# A minibinder for the Vibrio cholerae ferric uptake regulator

The starting design is a 77-residue minibinder set against the ferric uptake regulation protein of Vibrio cholerae serotype O1.

Starting design: GAIITIRFPTDEEDVSDEYLEQLRRMLAYKGGLTPEEAEELERAKNLNAIFEFAFKNFKLVRDIPLGNGEMELEFRR

Target: MSDNNQALKDAGLKVTLPRLKILEVLQQPECQHISAEELYKKLIDLGEEIGLATVYRVLNQFDDAGIVTRHHFEGGKSVFELSTQHHHDHLVCLDCGEVIEFSDDVIEQRQKEIAAKYNVQLTNHSLYLYGKCGSDGSCKDNPNAHKPKK

Modelled complex:
Amino acid sequence: MSDNNQALKDAGLKVTLPRLKILEVLQQPECQHISAEELYKKLIDLGEEIGLATVYRVLNQFDDAGIVTRHHFEGGKSVFELSTQHHHDHLVCLDCGEVIEFSDDVIEQRQKEIAAKYNVQLTNHSLYLYGKCGSDGSCKDNPNAHKPKK
Amino acid sequence: GAIITIRFPTDEEDVSDEYLEQLRRMLAYKGGLTPEEAEELERAKNLNAIFEFAFKNFKLVRDIPLGNGEMELEFRR
């Protein structure tokens, strides 16, 4: 298990209490995609006195340092997750809000081919797919909701 | 409704008192504040207190990294 003090140092960041506490929340399994407001509320629930402006500052610093990845799934507000070495893309259901992670080698190869066609070396991409399951709010009652088909 | 913005540095720990006053004046000018809200805003002495005021009284609609060591939050009434 990695030492969070060392993880911050390895990312070039001074170890501070707000950074440690925010990193601890981001490591919780239920916080796979979390907004700054949600993170702030969890810190309050844990008894921490870390203000919301500080949460935004730390998250932006973590994004710049590569500790977290920032997403804007439905426009406006950022949602953050710990960065992983394995790249994944996101499929978002507009009816129920579920975010499905996926990776597809054919899509990745095609993206490289498109960039090469225009003499651009591809260095990064983000793919967000948006759709509707047709649910009227009953996605949890459908056993096939959001499961991959064979 | 008017768009209300807070722009703040994310790569520095402190903001100046002058910067805080400029933020308070912008919020008072654009926020359509009641006298009670204006009084509450005048008591906000640091950036965290201004954020608490903004999130209490307005709805956040966007947050945007600006790429110059600053970030921008957009609110609506």
């Amino acid at each position: 298990m990695s030492d969070n003090n060392q993880a911050l140092k390895d990312a070039g960041l001074k170890v501070t209490l707000p950074r440690l506490k925010i990193l601890e929340v981001l490591q919780q399994p239920e916080c796979q995609h979390i907004s700054a407001e949600e993170l702030y509320k969890k810190l309050i629930d844990l008894g921490e006195e870390i203000g919301l402006a500080t949460v935004y500052r730390v998250l932006n610093q973590f994004d710049d340092a590569g500790i977290v990845t920032r997403h804007h799934f439905e426009g406006g507000k950022s949602v953050f997750e710990l960065s992983t070495q394995h790249h994944h893309d996101h499929l978002v259901c507009l009816d129920c809000g579920e975010v499905i992670e996926f990776s597809d080698d054919v899509i990745e190869q095609r993206q490289k081919e498109i960039a090469a066609k225009y003499n651009v070396q591809l260095t990064n991409h983000s793919l967000y797919l948006y759709g509707k399951c047709g649910s009227d709010g009953s996605c949890k009652d459908n056993p096939n909701a959001h499961k991959p088909k064979k | 409704g008017a768009i209300i913005t807070i722009r703040f540095p994310t790569d520095e720990e402190d903001v100046s008192d002058e910067y805080l006053e400029q933020l308070r004046r912008m919020l008072a000018y654009k926020g359509g504040l009641t006298p009670e809200e204006a009084e509450e805003l005048e008591r906000a002495k640091n950036l965290n207190a201004i954020f608490e005021f903004a999130f209490k009284n307005f709805k956040l609609v966007r947050d945007i990294p600006l790429g110059n060591g600053e970030m921008e939050l957009e609110f609506r009434r």

Target residues are always marked as such; all others are the binder's. Helix 3 lies against target G51 through Y56, strand 1 and the following loop meet target R57 and N60, and strand 2 runs beside target G76 through S78.

All structures and outcomes are computed, with each mutation's effect inferred from a modelled interface rather than measured. Each variant is built on and compared with the incumbent, the best design so far.

## E74R

What does reversing this charge do?

Prediction: E74R is expected to be neutral, and the incumbent stays. Neither side chain makes lasting contact with the target.

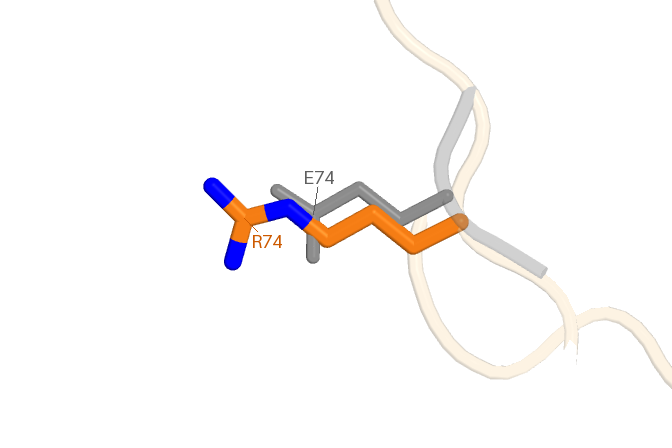
E74R, with the old side chain gray and the new orange; target residues, otherwise blue, are too distant to draw. Each close-up shows one of several predicted models, with close polar atoms joined by dashes; the text goes by what most predictions agree on, which may be fewer bonds.

## T10A, P65Y and M71Y

How do an alanine and two tyrosines fare?

Prediction: Together they are predicted to destabilize the complex. On strand 3, Y71 adds hydrogen bonds to target N60 and R70, while Y65 on strand 2 reaches target H72. In the loop, A10 loses threonine's hydrogen bonds to target N60 and Q61, which may outweigh those gains.

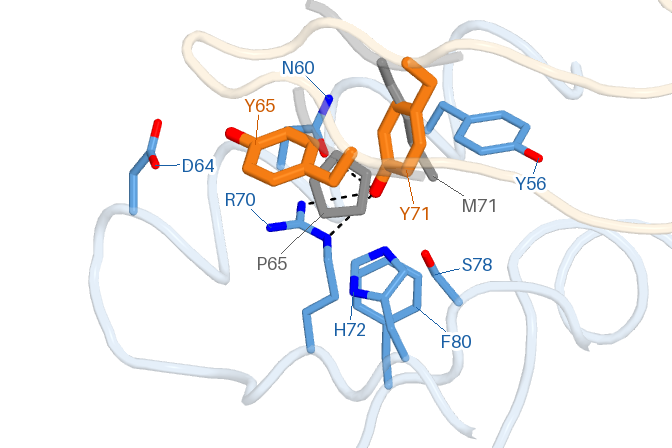
M71Y and P65Y near target Y56, N60, R70 and H72, with the old binder overlaid on the new pose.

## E12V

Does valine suit this loop position?

Prediction: E12V is predicted to be slightly helpful and is carried forward. Glutamate has no persistent target contact, whereas V12 hydrogen-bonds through its backbone to target R57, and P9 stops doing so. The benefit may come from loop shape.

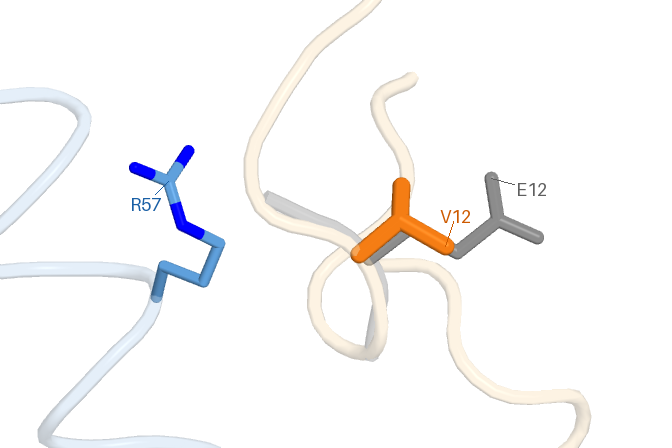
E12V beside target R57.

## V12Q, F55K and P65Y

What happens with more polar side chains here?

Prediction: The set is expected to be harmless but is not kept. On helix 3, K55 gives up phenylalanine's contact with target Y56, but forms a salt bridge with target E37 and touches target Y40. Q12 retains the backbone bond, and Y65 adds contact with target N60. Gains and losses may cancel.

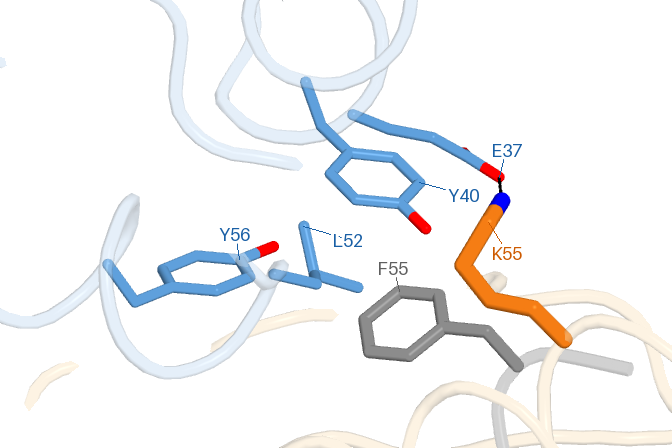
F55K among target E37, Y40, L52 and Y56.

## E39A, K45T and F51V

What follows from three smaller side chains?

Prediction: This variant is predicted to stabilize the complex and becomes the incumbent. On helix 3, V51 still rests against target L52 and A53 but no longer reaches target Y56. Neighbouring E52 gains a hydrogen bond to the backbone of target L52, perhaps because the helix settles differently. Positions 39 and 45 lack steady target contacts, though no mutation can be credited alone.

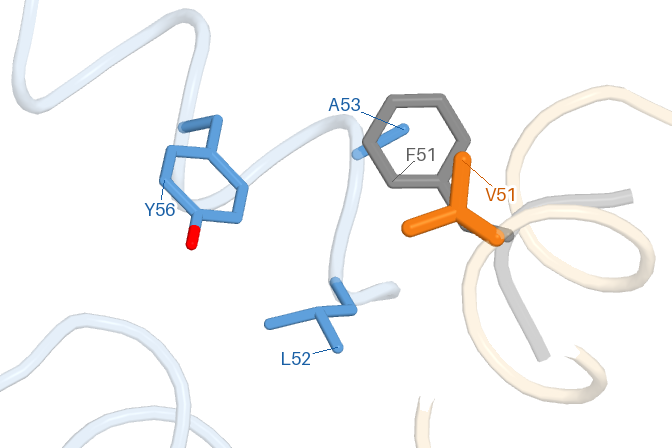
F51V with target L52, A53 and Y56.

## F8E

Can a charge replace the ring on strand 1?

Prediction: F8E is predicted to be very harmful. Phenylalanine lies against target A53 and Y56; glutamate instead pairs with target R57, and T10 loses its hydrogen bond to target N60. A salt bridge apparently cannot repay the lost nonpolar packing.

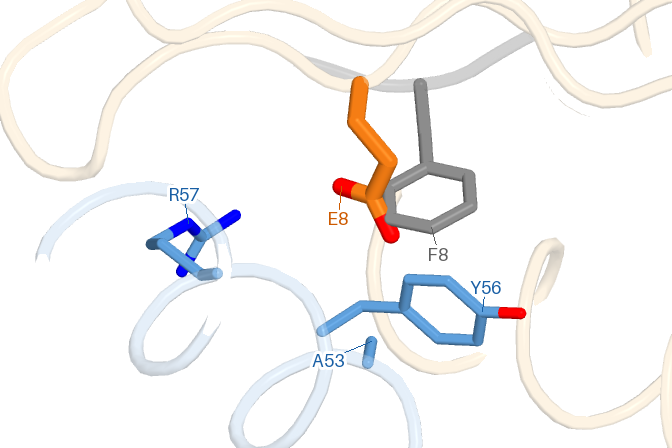
F8E near target A53, Y56 and R57.

## E13Y and P65W

How does added aromatic bulk fare?

Prediction: The pair is expected to destabilize the complex. In the loop, Y13 exchanges packing against target R57 for a backbone hydrogen bond, while W65 touches target N60 as well as target R70. T10 loses its bond to target N60, possibly displaced by the tryptophan.

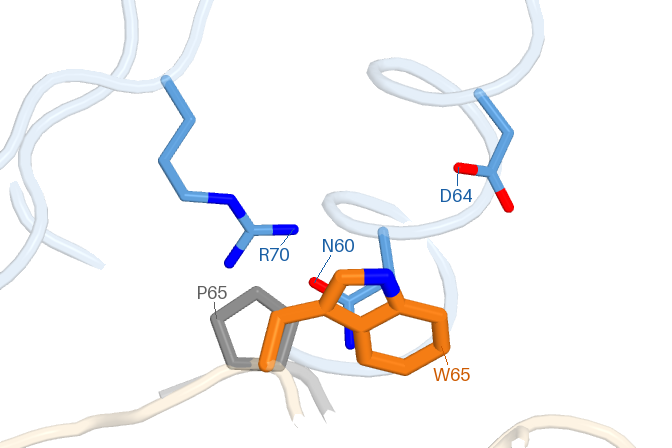
P65W with target N60, D64 and R70.

## R62Q

Does this charge on strand 2 matter?

Prediction: R62Q leaves predicted stability about unchanged and is not adopted. Both residues lean against target G76, a contact that seems not to need a charge.

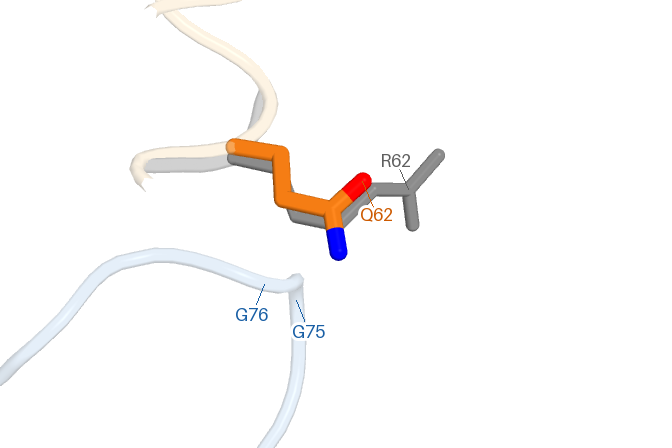
R62Q beside target G75 and G76.

## T5P and L47D

What do a strand proline and a helix aspartate bring?

Prediction: They are predicted to stabilize the complex slightly, and both join the incumbent. D47 keeps leucine's contact with target A53 and adds a salt bridge to target R57. Backbone bonds return from P9 and V12 to target R57, and from T10 to target Q61. Position 5 has no steady target contact, so charge pairing is a plausible cause, though not an isolated one.

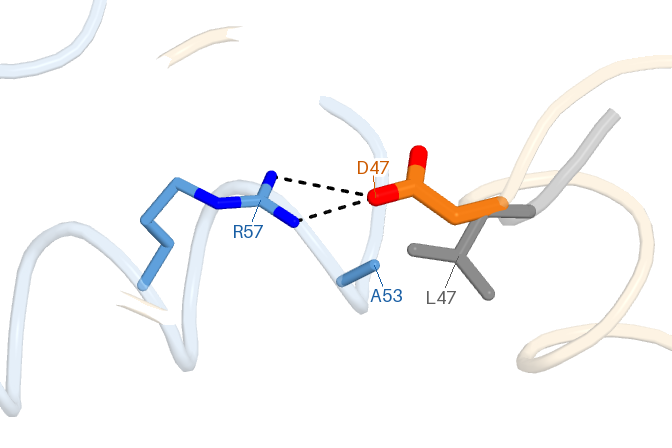
L47D with target A53 and R57.

## N48E

Can glutamate stand in for asparagine on helix 3?

Prediction: N48E is predicted to be harmful. Both residues hydrogen-bond to the backbone of target L52, A53 and T54, so their own contacts do not explain it. Elsewhere, F8 leaves target A53 and Y56, and E13 loses the incumbent's salt bridge to target R19; the longer side chain may shift the binder.

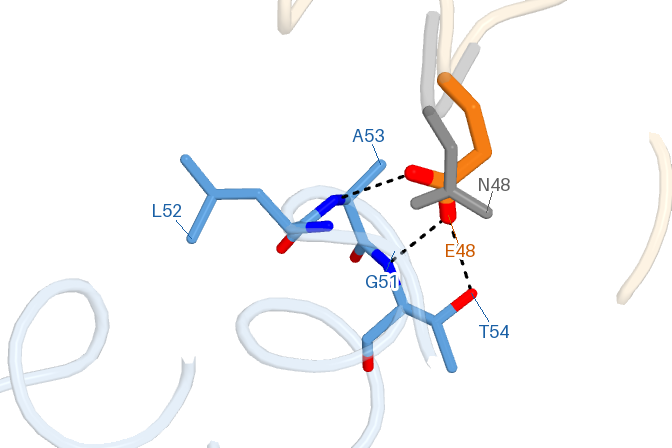
N48E against target G51, L52, A53 and T54.

## E13D, N48D and L60F

How do two aspartates and a phenylalanine fit?

Prediction: This combination is expected to destabilize the complex. D48 lacks asparagine's bond to the backbone of target L52, and F8 slips from target A53 and Y56; either loss may contribute. D13 still pairs with target R19, and F60, like leucine, touches target K77.

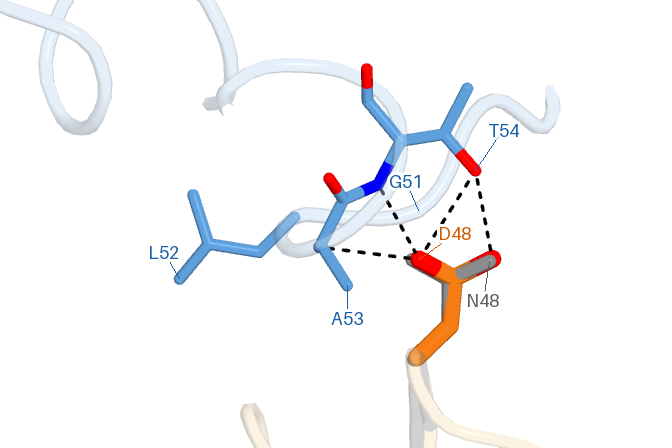
N48D near target G51 through T54.

## N46S and N48D

What if the aspartate comes with a loop serine?

Prediction: The pair is predicted to be harmful. Position 46 makes no lasting target contact either way. D48 again misses the backbone of target L52, and E13 parts from target R19. The neutral amide seems a better fit than a similarly sized carboxylate.

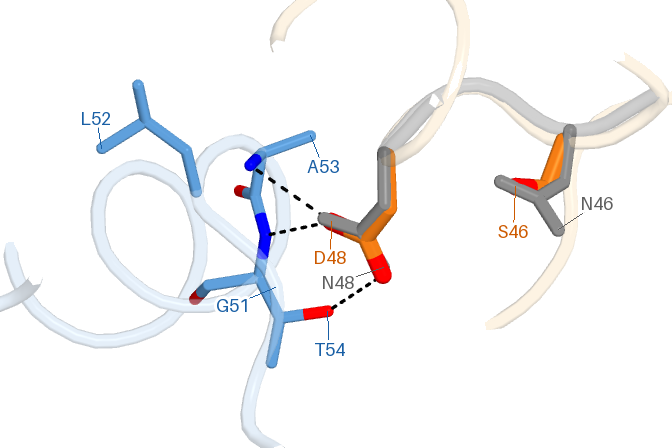
N48D and N46S, with target G51 through T54.

## D63Q

Can a longer amide replace this aspartate on strand 2?

Prediction: D63Q is predicted to destabilize the complex greatly. Through its side chain and backbone, aspartate hydrogen-bonds to target Y56, H72, G76 and S78. Glutamine merely rests against target Y56, suggesting that this network depends on a short carboxylate.

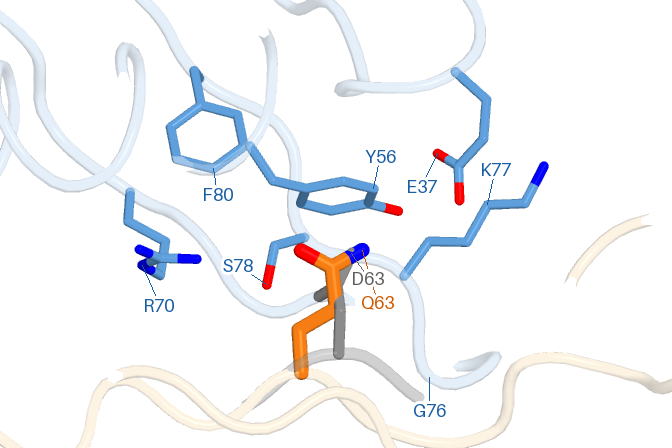
D63Q among target Y56, G76, K77 and S78.

## V51M and D63K

What do methionine and lysine offer here?

Prediction: They are expected to be very harmful together. M51 preserves valine's contacts with target L52 and A53. K63 forms a salt bridge with target E37 but forfeits aspartate's hydrogen bonds, the likelier cause given D63Q.

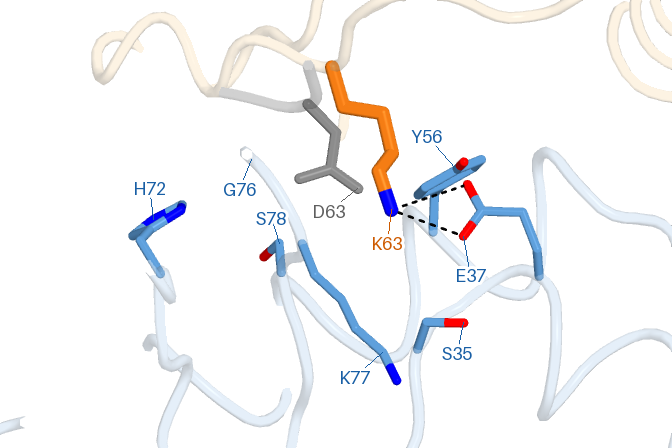
D63K with target E37, Y56, H72 and S78.

## T10W and N48S

What if one side chain grows while another shrinks?

Prediction: A large destabilization is predicted. W10 spreads across target R57, N60, Q61 and D64 without threonine's hydrogen bonds. S48 only grazes target A53 and T54. Broader contact apparently cannot make up for polar bonds lost at both sites.

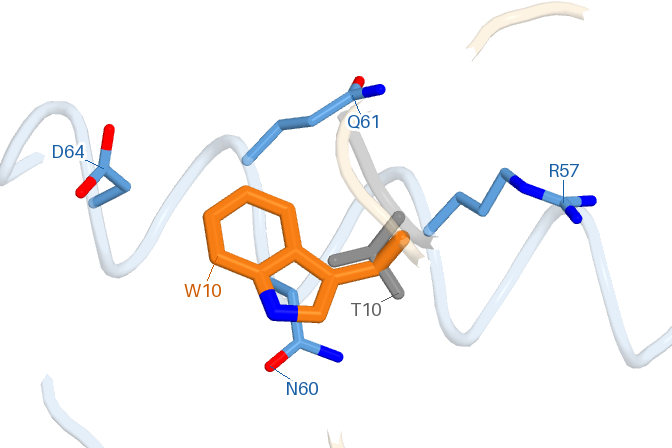
T10W beside target R57, N60, Q61 and D64.

## E13D, N46S and N48D

How do these mutations behave together?

Prediction: The variant is predicted to be slightly harmful. D13 keeps the salt bridge to target R19, and S46 has no steady partner. D48 once more lacks the bond to target L52, while D63 loses its bond to target Y56 but pairs with target R70. The contacts do not clearly explain the milder penalty.

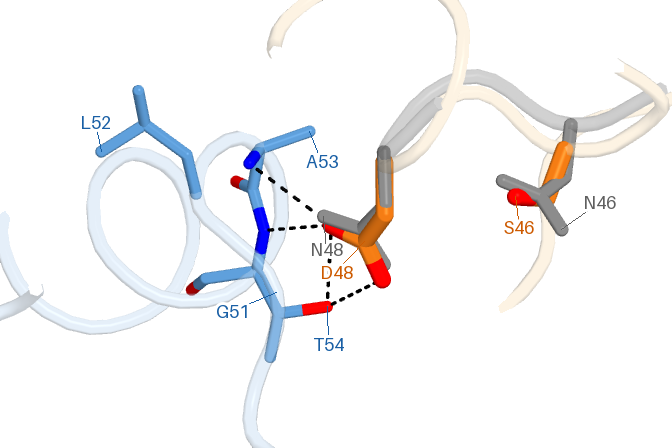
N48D and N46S, shown with target G51, L52, A53 and T54.

## P9E, D47E and L73M

What comes of more flexible residues at these sites?

Prediction: The trio is expected to destabilize the complex severely. Each keeps its contacts: E9 with target R57, E47 with target A53 and R57, and M73 with target Y56. However, T10 and V12 lose contacts with target R57, and D11 approaches the like-charged target D64. Removing proline may reshape the loop, but the effects cannot be separated.

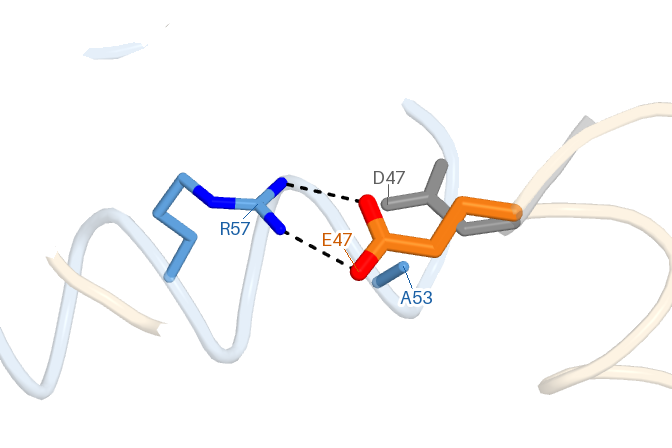
D47E near target A53 and R57.

## P9W and N48Y

Do large rings suit these positions?

Prediction: The pair is predicted to be very harmful. W9 retains the backbone bond to target R57. Y48 lies against target A53, T54 and R57 but makes none of asparagine's hydrogen bonds, and F8 leaves target A53 and Y56. Those losses probably contribute.

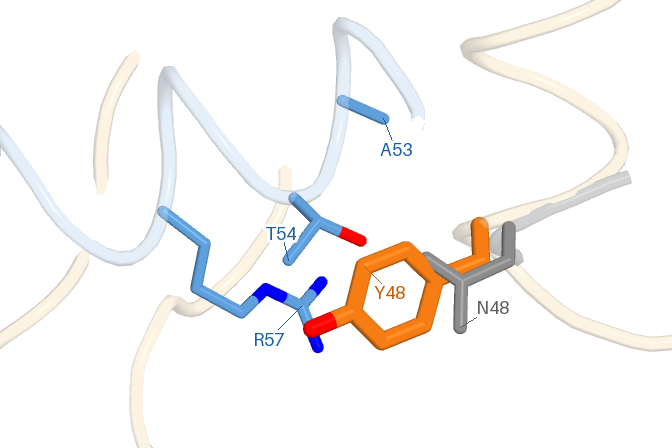
N48Y near target A53, T54 and R57, with the old binder overlaid on the new pose.

## The final design: T5P, E12V, E39A, K45T, L47D and F51V

The best design is the incumbent established by T5P and L47D. It is predicted to form a far more stable complex than the starting design, with a confidently modelled interface.

Final sequence: GAIIPIRFPTDVEDVSDEYLEQLRRMLAYKGGLTPEEAAELERATNDNAIVEFAFKNFKLVRDIPLGNGEMELEFRR

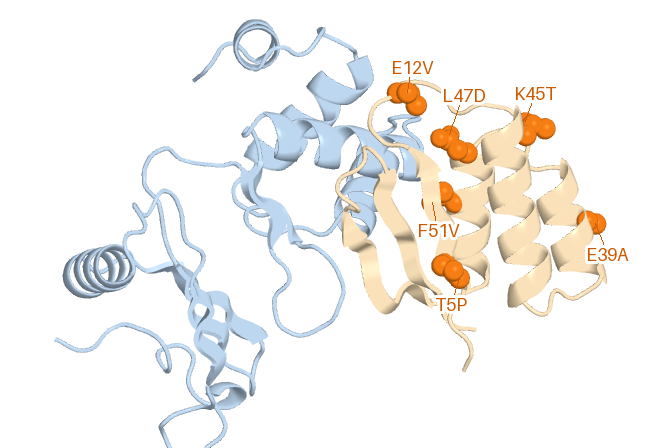
The final complex, with the target pale blue, the binder pale orange and side chains changed from the start as orange spheres.

## What this target wants

The predictions favor nonpolar cover for target L52, A53 and Y56, supplied by F8, V51, F55, M71 and L73. Position 8 prefers its ring to an acid, while valine suffices at 51.

Around that patch, they favor short hydrogen-bonding side chains: asparagine at 48 for the backbone of target L52 through T54, aspartate at 63 for target Y56 and S78, and probably threonine at 10 for target N60. Acidic D47 and E13 complement target R57 and R19, respectively, and the backbones of P9 and V12 also engage target R57.

The predictions discourage replacing N48 or D63, trading the packing of F8 for a salt bridge, and adding bulk at the expense of existing hydrogen bonds.